# Substitutions in a minibinder against a cytokinin phosphoribohydrolase

The target was cytokinin riboside 5'-monophosphate phosphoribohydrolase from Bacteroidota.

Target sequence: MERKICIYCASSNKVASKHFEATDILATELVKHGITAVYGGGSAGLMGRLANTMLAQGGKVVGVLPRFMEKVEWGHKGLTELILVEDMHERKKLLINEVDAVVALPGGCGTLEELMEVITLKRLGKFTKPIIILNLDGFYTPLVELLDKMIEEKFMRPEHRSIWTVVNRPEEILPAIESAPEWSEDKINIAAV

Starting binder sequence: MLLSLKEVKKFFKDPDDFLAYLQDMFPEDLTPEDEAEFYEIYASGDDEEFDAFLRRIVKRQKS

Backbone model:
């Protein structure tokens, strides 16, 4: 049972300690279950905390980093594997390649961009695995309300609510992945049959 | 090995996108002086100045 989970998270060091504590809990749960983390390859903030905590406990961590950033020594030096890419499209693709789930921790615009892209891919049937949003202390509540509003106002269909799963505590992430609704590639192309 | 602007331009269509990426990756914001220097170097196309600039910022962000 060798699972991989993509983690979207921020590099800021200035966020509240609760975010670092939640990251430690997630990292510990991933190692306990033998799950490999795939992430952006940085060494700072929540990114660095995730990688360092997992590696210190004997876990496996794969980073996906632009080659130019590795050239200037930005990448994390101790990872199980560091995948160097030649453009941002390749990076985004490899972050979720053959993963069993995606988890978004609280973060900034870059985290939100990554989350919304994978939601869009799942809407199109190009990604079918669970997407878990960690709504720590209500951080993502405004986003979830906006997503619900999009459905209410018919910019998305009611069945699209199954694309993401919201949890409030890091301990809920792995159970939510196990119980997430199935999503089919066929949901986009049913009209022609 | 010297980082060229050509390599970075393969990743980003314009300097604003590149700056936004750096701000997402860096734990601290660039100063207004750093941002001004970034745009001047990006426009100049001087690979040696660009490489030195980025390495200096990266080193500072890791401290």
């Amino acid at each position: 049972m060798e699972r991989k989970i993509c983690i979207y998270c921020a590099s800021s060091n200035k966020v509240a300690s609760k975010h670092f504590e939640a990251t430690d809990i997630l990292a510990t749960e991933l190692v306990k279950h033998g799950i490999t983390a795939v992430y952006g390859g940085g060494s700072a903030g929540l990114m660095g905390r995730l990688a360092n905590t997992m590696l210190a406990q004997g876990g496996k961590v794969v980073g996906v980093l632009p080659r130019f950033m590795e050239k200037v020594e930005w990448g994390h030096k101790g990872l199980t594997e560091l995948i160097l890419v030649e453009d941002m499209h390749e990076r985004k693709k490899l972050l979720i390649n053959e993963v069993d789930a995606v988890v978004a921790l609280p973060g900034g615009c870059g985290t939100l961009e990554e989350l919304m892209e994978v939601i869009t891919l799942k809407r199109l049937g190009k990604f079918t695995k669970p997407i878990i949003i960690l709504n720590l202390d209500g951080f993502y509540t405004p986003l979830v309300e906006l997503l619900d509003k999009m459905i209410e106002e018919k910019f998305m269909r009611p069945e699209h609510r199954s694309i993401w799963t919201v949890v409030n505590r890091p301990e809920e992430i792995l159970p939510a992945i196990e119980s997430a609704p199935e999503w089919s590639e066929d949901k986009i192309n049913i009209a022609a049959v | 090995m010297l980082l060229s602007l050509k390599e970075v331009k393969k990743f980003f269509k314009d300097p604003d996108d590149f700056l936004a990426y750096l701000q997402d990756m860096f734990p601290e914001d660039l100063t207004p002086e750093d941002e001004a220097e970034f745009y001047e170097i990006y426009a100049s196309g001087d690979d040696e100045e660009f490489d030195a600039f980025l390495r200096r910022i990266v080193k500072r962000q890791k401290s």

Nothing here was measured; every structure and outcome was a computed prediction.

Variant 1. Three binder substitutions came together: Y to I at position 21 and M to S at position 25 in helix 2, and K to Y at position 62 in helix 4. Y21 had touched target P66, F68, M69 and M88, M25 target S11, M47 and W74, and K62 target E73 and W74. With these substitutions, the binder was predicted to bind less tightly, and the starting design remained the current lead. No reliable pose emerged, and no single substitution could be blamed.

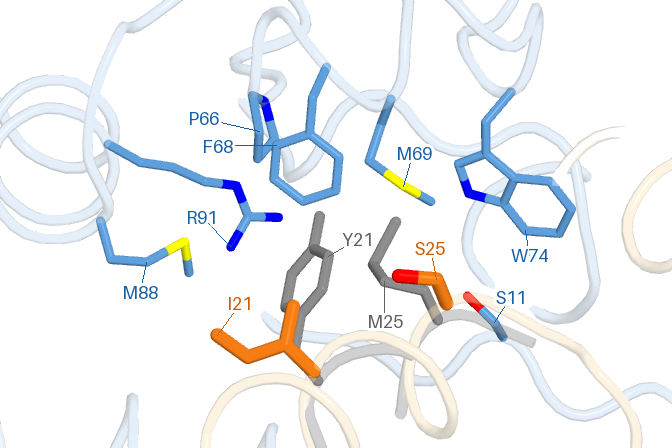
Y to I at position 21 and M to S at position 25, overlaid on the earlier pose, with old side chains gray, new ones orange and target residues, including F68 and W74, blue. Dashes in these pictures mark polar contacts in a single prediction; the text goes by what most predictions agree on, which may be fewer bonds.

Variant 2. E to D at position 28 shortened a loop residue that lay against target K14. Relative to the current lead, it left predicted complex formation essentially unaffected. The aspartate only grazed K14, suggesting that close packing there mattered little.

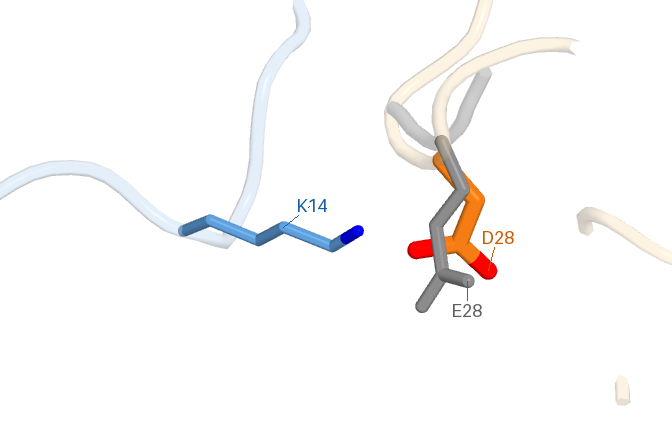
E to D at position 28, with target K14.

Variant 3. L to R at position 3, in the N-terminal loop, replaced a leucine resting on target F68. The modelled interaction was about the same. The arginine found no lasting partner, so the leucine's contact was probably peripheral.

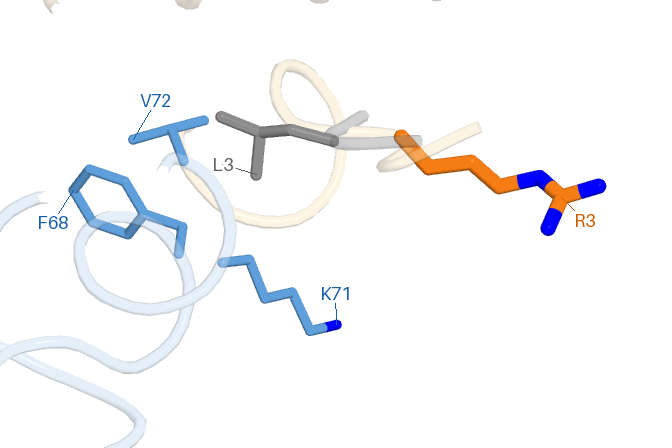
L to R at position 3, with target F68, K71 and V72.

Variant 4. M to E at position 25 replaced the methionine that touched target M47 and W74 and hydrogen-bonded through its backbone to S11. With glutamate, the binder was predicted to bind more tightly, and it became the current lead. E25 kept the S11 bond, hydrogen-bonded to target W74 and formed a salt bridge with R91, while binder F26 gained a backbone bond to S11. Pairing with the arginine's positive charge was the likely benefit.

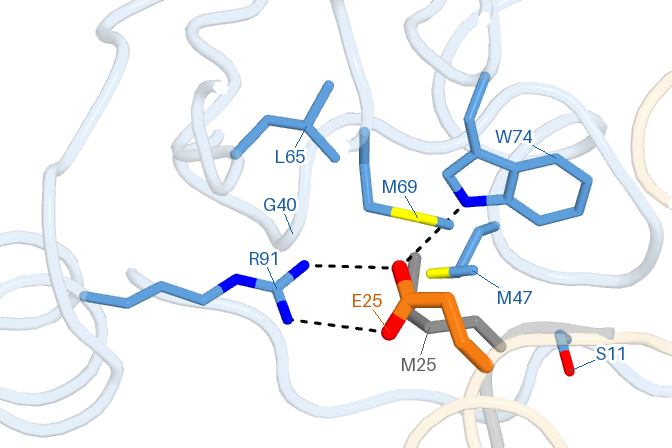
M to E at position 25, with target S11, M47, W74 and R91.

Variant 5. K to R at position 62 exchanged a lysine that lay on target W74 and hydrogen-bonded to the E73 backbone. Computed complex formation stayed about level with the current lead. The arginine kept only the W74 contact, implying that the hydrogen bond was dispensable.

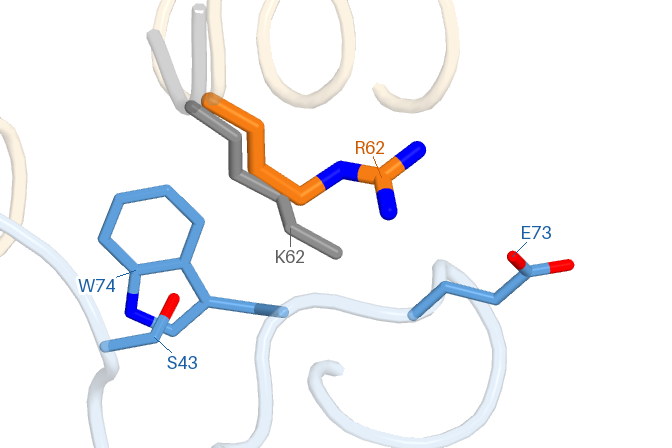
K to R at position 62, with target E73 and W74.

Variant 6. Helix 1 received E to I at position 7, K to G at position 10 and F to A at position 11. E7 had formed a salt bridge with target K71, K10 had brushed target D87, and F11 had covered target P66, F68 and V85 through M88. The predicted interaction suffered. I7 met target F68 and G10 still skimmed D87, but A11 reached only D87. Lost aromatic packing, the missing salt bridge or a helix loosened by glycine could each have contributed.

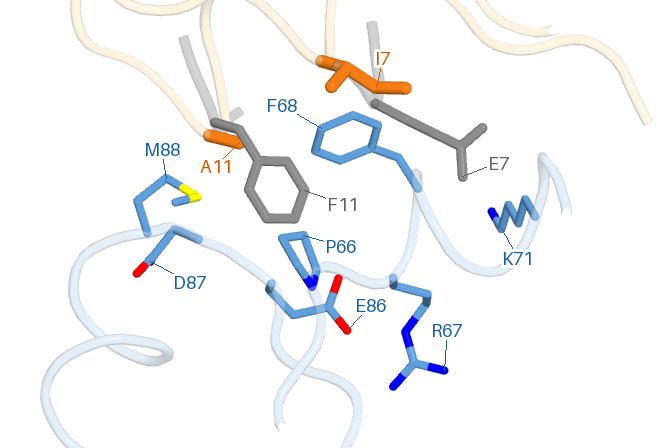
F to A at position 11 and E to I at position 7, with target F68, K71 and D87.

Variant 7. F to A at position 11 was combined with E to I at position 28 and K to R at position 62. The old residues had respectively covered the target's F68 patch, formed a salt bridge with its K14, and touched its E73 and W74. The binder was predicted to bind far less tightly and could not be placed with confidence. Since the arginine had been tolerated alone, suspicion fell on the other two substitutions.

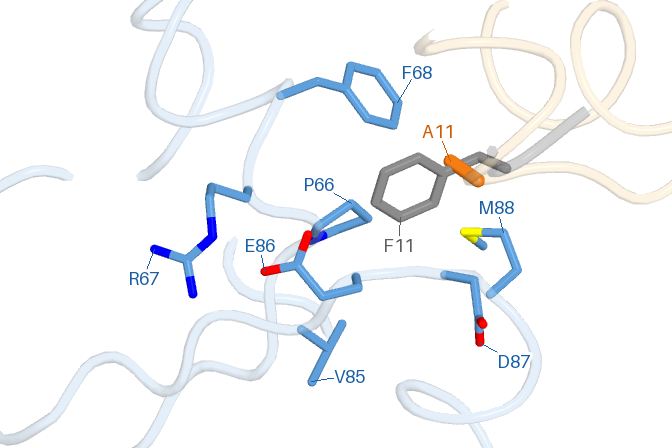
F to A at position 11, with target P66, F68 and M88.

Variant 8. F to W at position 11 enlarged the ring lying across target P66, F68 and V85 through M88. Relative to the current lead, it was predicted to disfavor complex formation. Tryptophan reached the same residues, but contacts elsewhere lapsed, including that of binder V8 with target F68. The larger ring may have nudged its neighbors out of place.

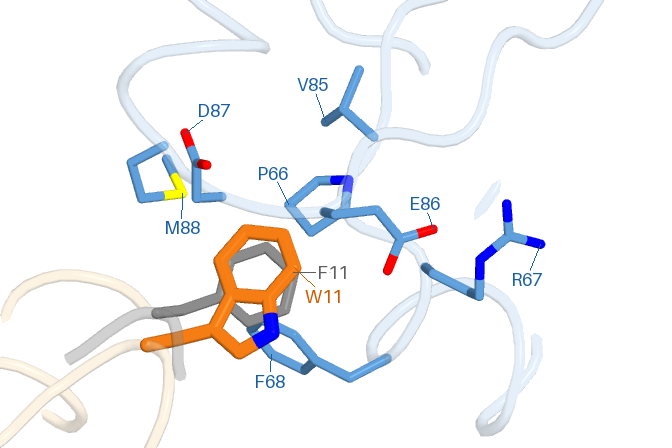
F to W at position 11, with target P66, F68 and V85 through M88.

Variant 9. E to H at position 25 removed the glutamate that engaged target S11, W74 and R91. The computed interaction suffered badly. No dependable pose was available, but a bulky, mostly neutral histidine would presumably have been a poor partner for R91.

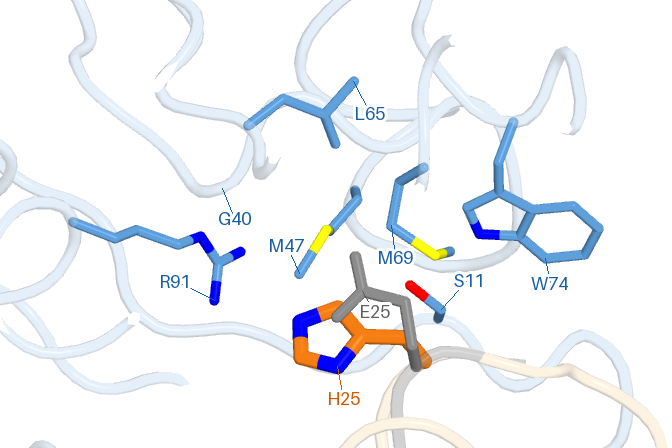
E to H at position 25, with target S11, W74 and R91.

Variant 10. Y to F at position 21 took the hydroxyl from a ring set against target F68, M69 and M88. With phenylalanine, the binder was expected to bind more tightly, and it became the current lead, retaining E25. F21 kept those contacts and also reached target P66, probably because a nonpolar ring better suited this hydrophobic patch. Binder E25 lost touch with target W74, suggesting that its salt bridge mattered more.

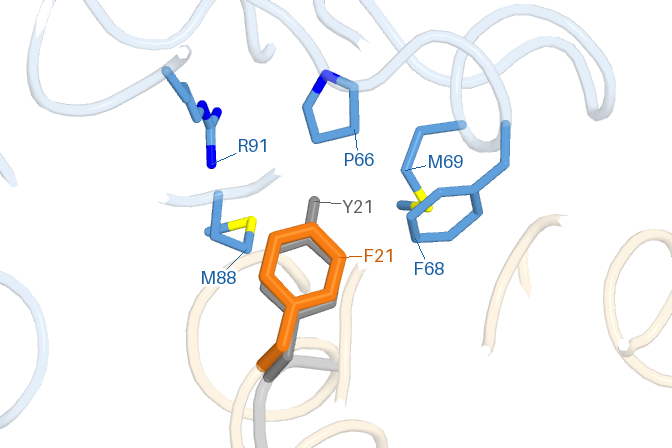
Y to F at position 21, with target P66, F68, M69 and M88.

Variant 11. E to Y at position 28 replaced the loop glutamate paired with target K14. Against the current lead, it strongly disfavored predicted complex formation. Tyrosine made no persistent contact, and binder V8, F21 and L22 lost packing against target F68, P66 and M69, respectively. Although binder D29 took over the salt bridge, exchanging an acid for a bulky ring seemed to unsettle the wider interface.

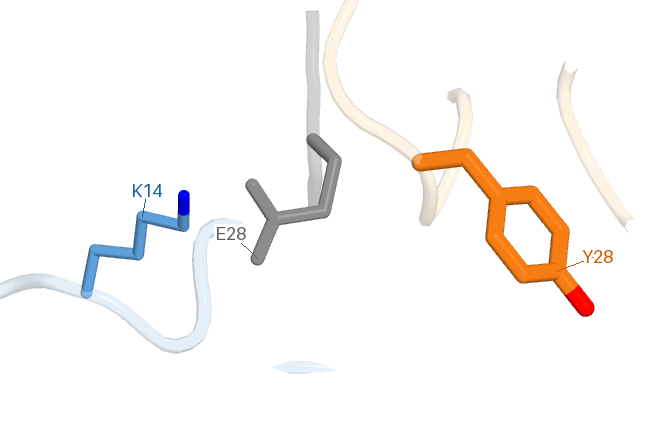
E to Y at position 28, with target K14.

Variant 12. E to D at position 28 shortened the same partner of target K14, now in a binder carrying F21 and E25. The modelled interaction was essentially unaffected, and the glutamate stayed. Aspartate lay against target S12, N13 and K14 and hydrogen-bonded to N13, while binder D24 and F26 lost backbone bonds to target S11. The gains and losses plausibly cancelled.

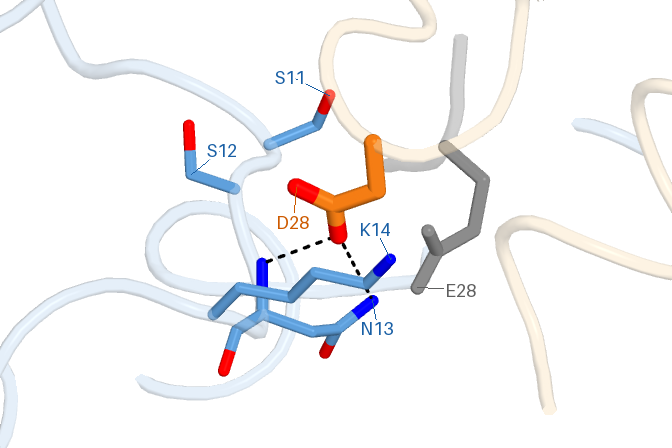
E to D at position 28, with target S11 through K14.

Variant 13. F to Y at position 18 added a hydroxyl to a helix 2 ring touching target F68. With tyrosine, the binder was predicted to bind far less tightly. The ring still met F68, and binder E25 regained target W74, so the contacts did not explain the result. Burial of an unpaired hydroxyl was one possibility.

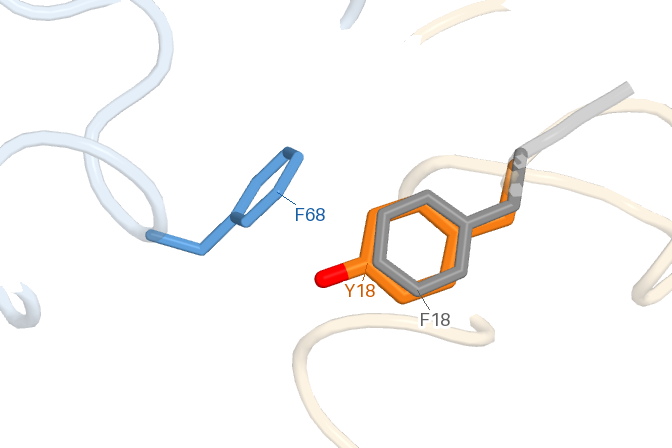
F to Y at position 18, with target F68.

Variant 14. F to A at position 11, made alone, removed the ring spanning target P66, F68 and V85 through M88. Relative to the current lead, computed complex formation was heavily disfavored. Alanine touched only F68, which binder V8 no longer reached. A methyl group was apparently too small to cover this surface.

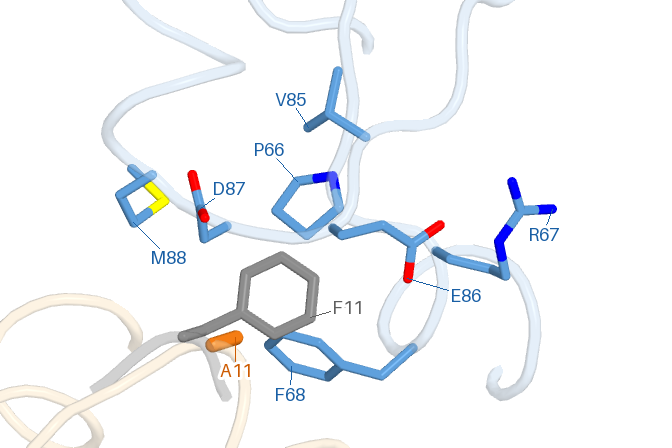
F to A at position 11, with target P66, F68 and V85 through M88.

Variant 15. L to V at position 3 accompanied two helix 4 substitutions, E to A at position 48 and D to E at position 51. L3 had rested on target F68 and V72, E48 had lacked a stable partner, and D51 had grazed V72. The predicted interaction benefited, and all three were kept. V3 lay against target K71, to which binder L2 gained a backbone hydrogen bond, while A48 and E51 made no lasting contact. Binder E7 gained packing with target F68 but approached the like-charged E86. A better-seated N-terminus or alanine's preference for helices may have helped, but no substitution was tested alone.

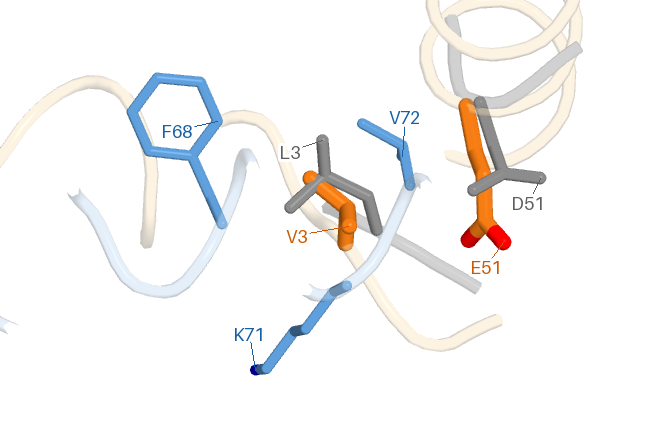
L to V at position 3 and D to E at position 51, with target F68, K71 and V72.

This last variant was the best overall and was predicted to bind far better than the start. It carried V3, F21, E25, A48 and E51.

Final binder sequence: MLVSLKEVKKFFKDPDDFLAFLQDEFPEDLTPEDEAEFYEIYASGDDAEFEAFLRRIVKRQKS

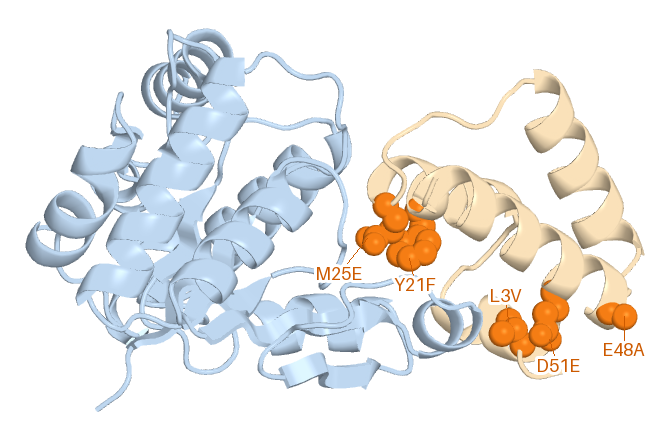
The final complex, with the target pale blue, the binder pale orange and side chains differing from the start as orange spheres.

The predictions favored phenylalanines at binder positions 11, 18 and 21, gathered around target F68, with those at 11 and 21 also covering P66 and M88. They favored glutamate at position 25, opposite target R91, and accepted either acid at position 28, near target K14. Binder F26, P27 and helix 4 covered target W74, though among these contacts only position 62 was varied, and it accepted lysine or arginine. Position 3 was also tolerant. The changes to avoid were shrinking or enlarging the ring at 11, a ring hydroxyl at 18 or 21, histidine at 25 and tyrosine at 28.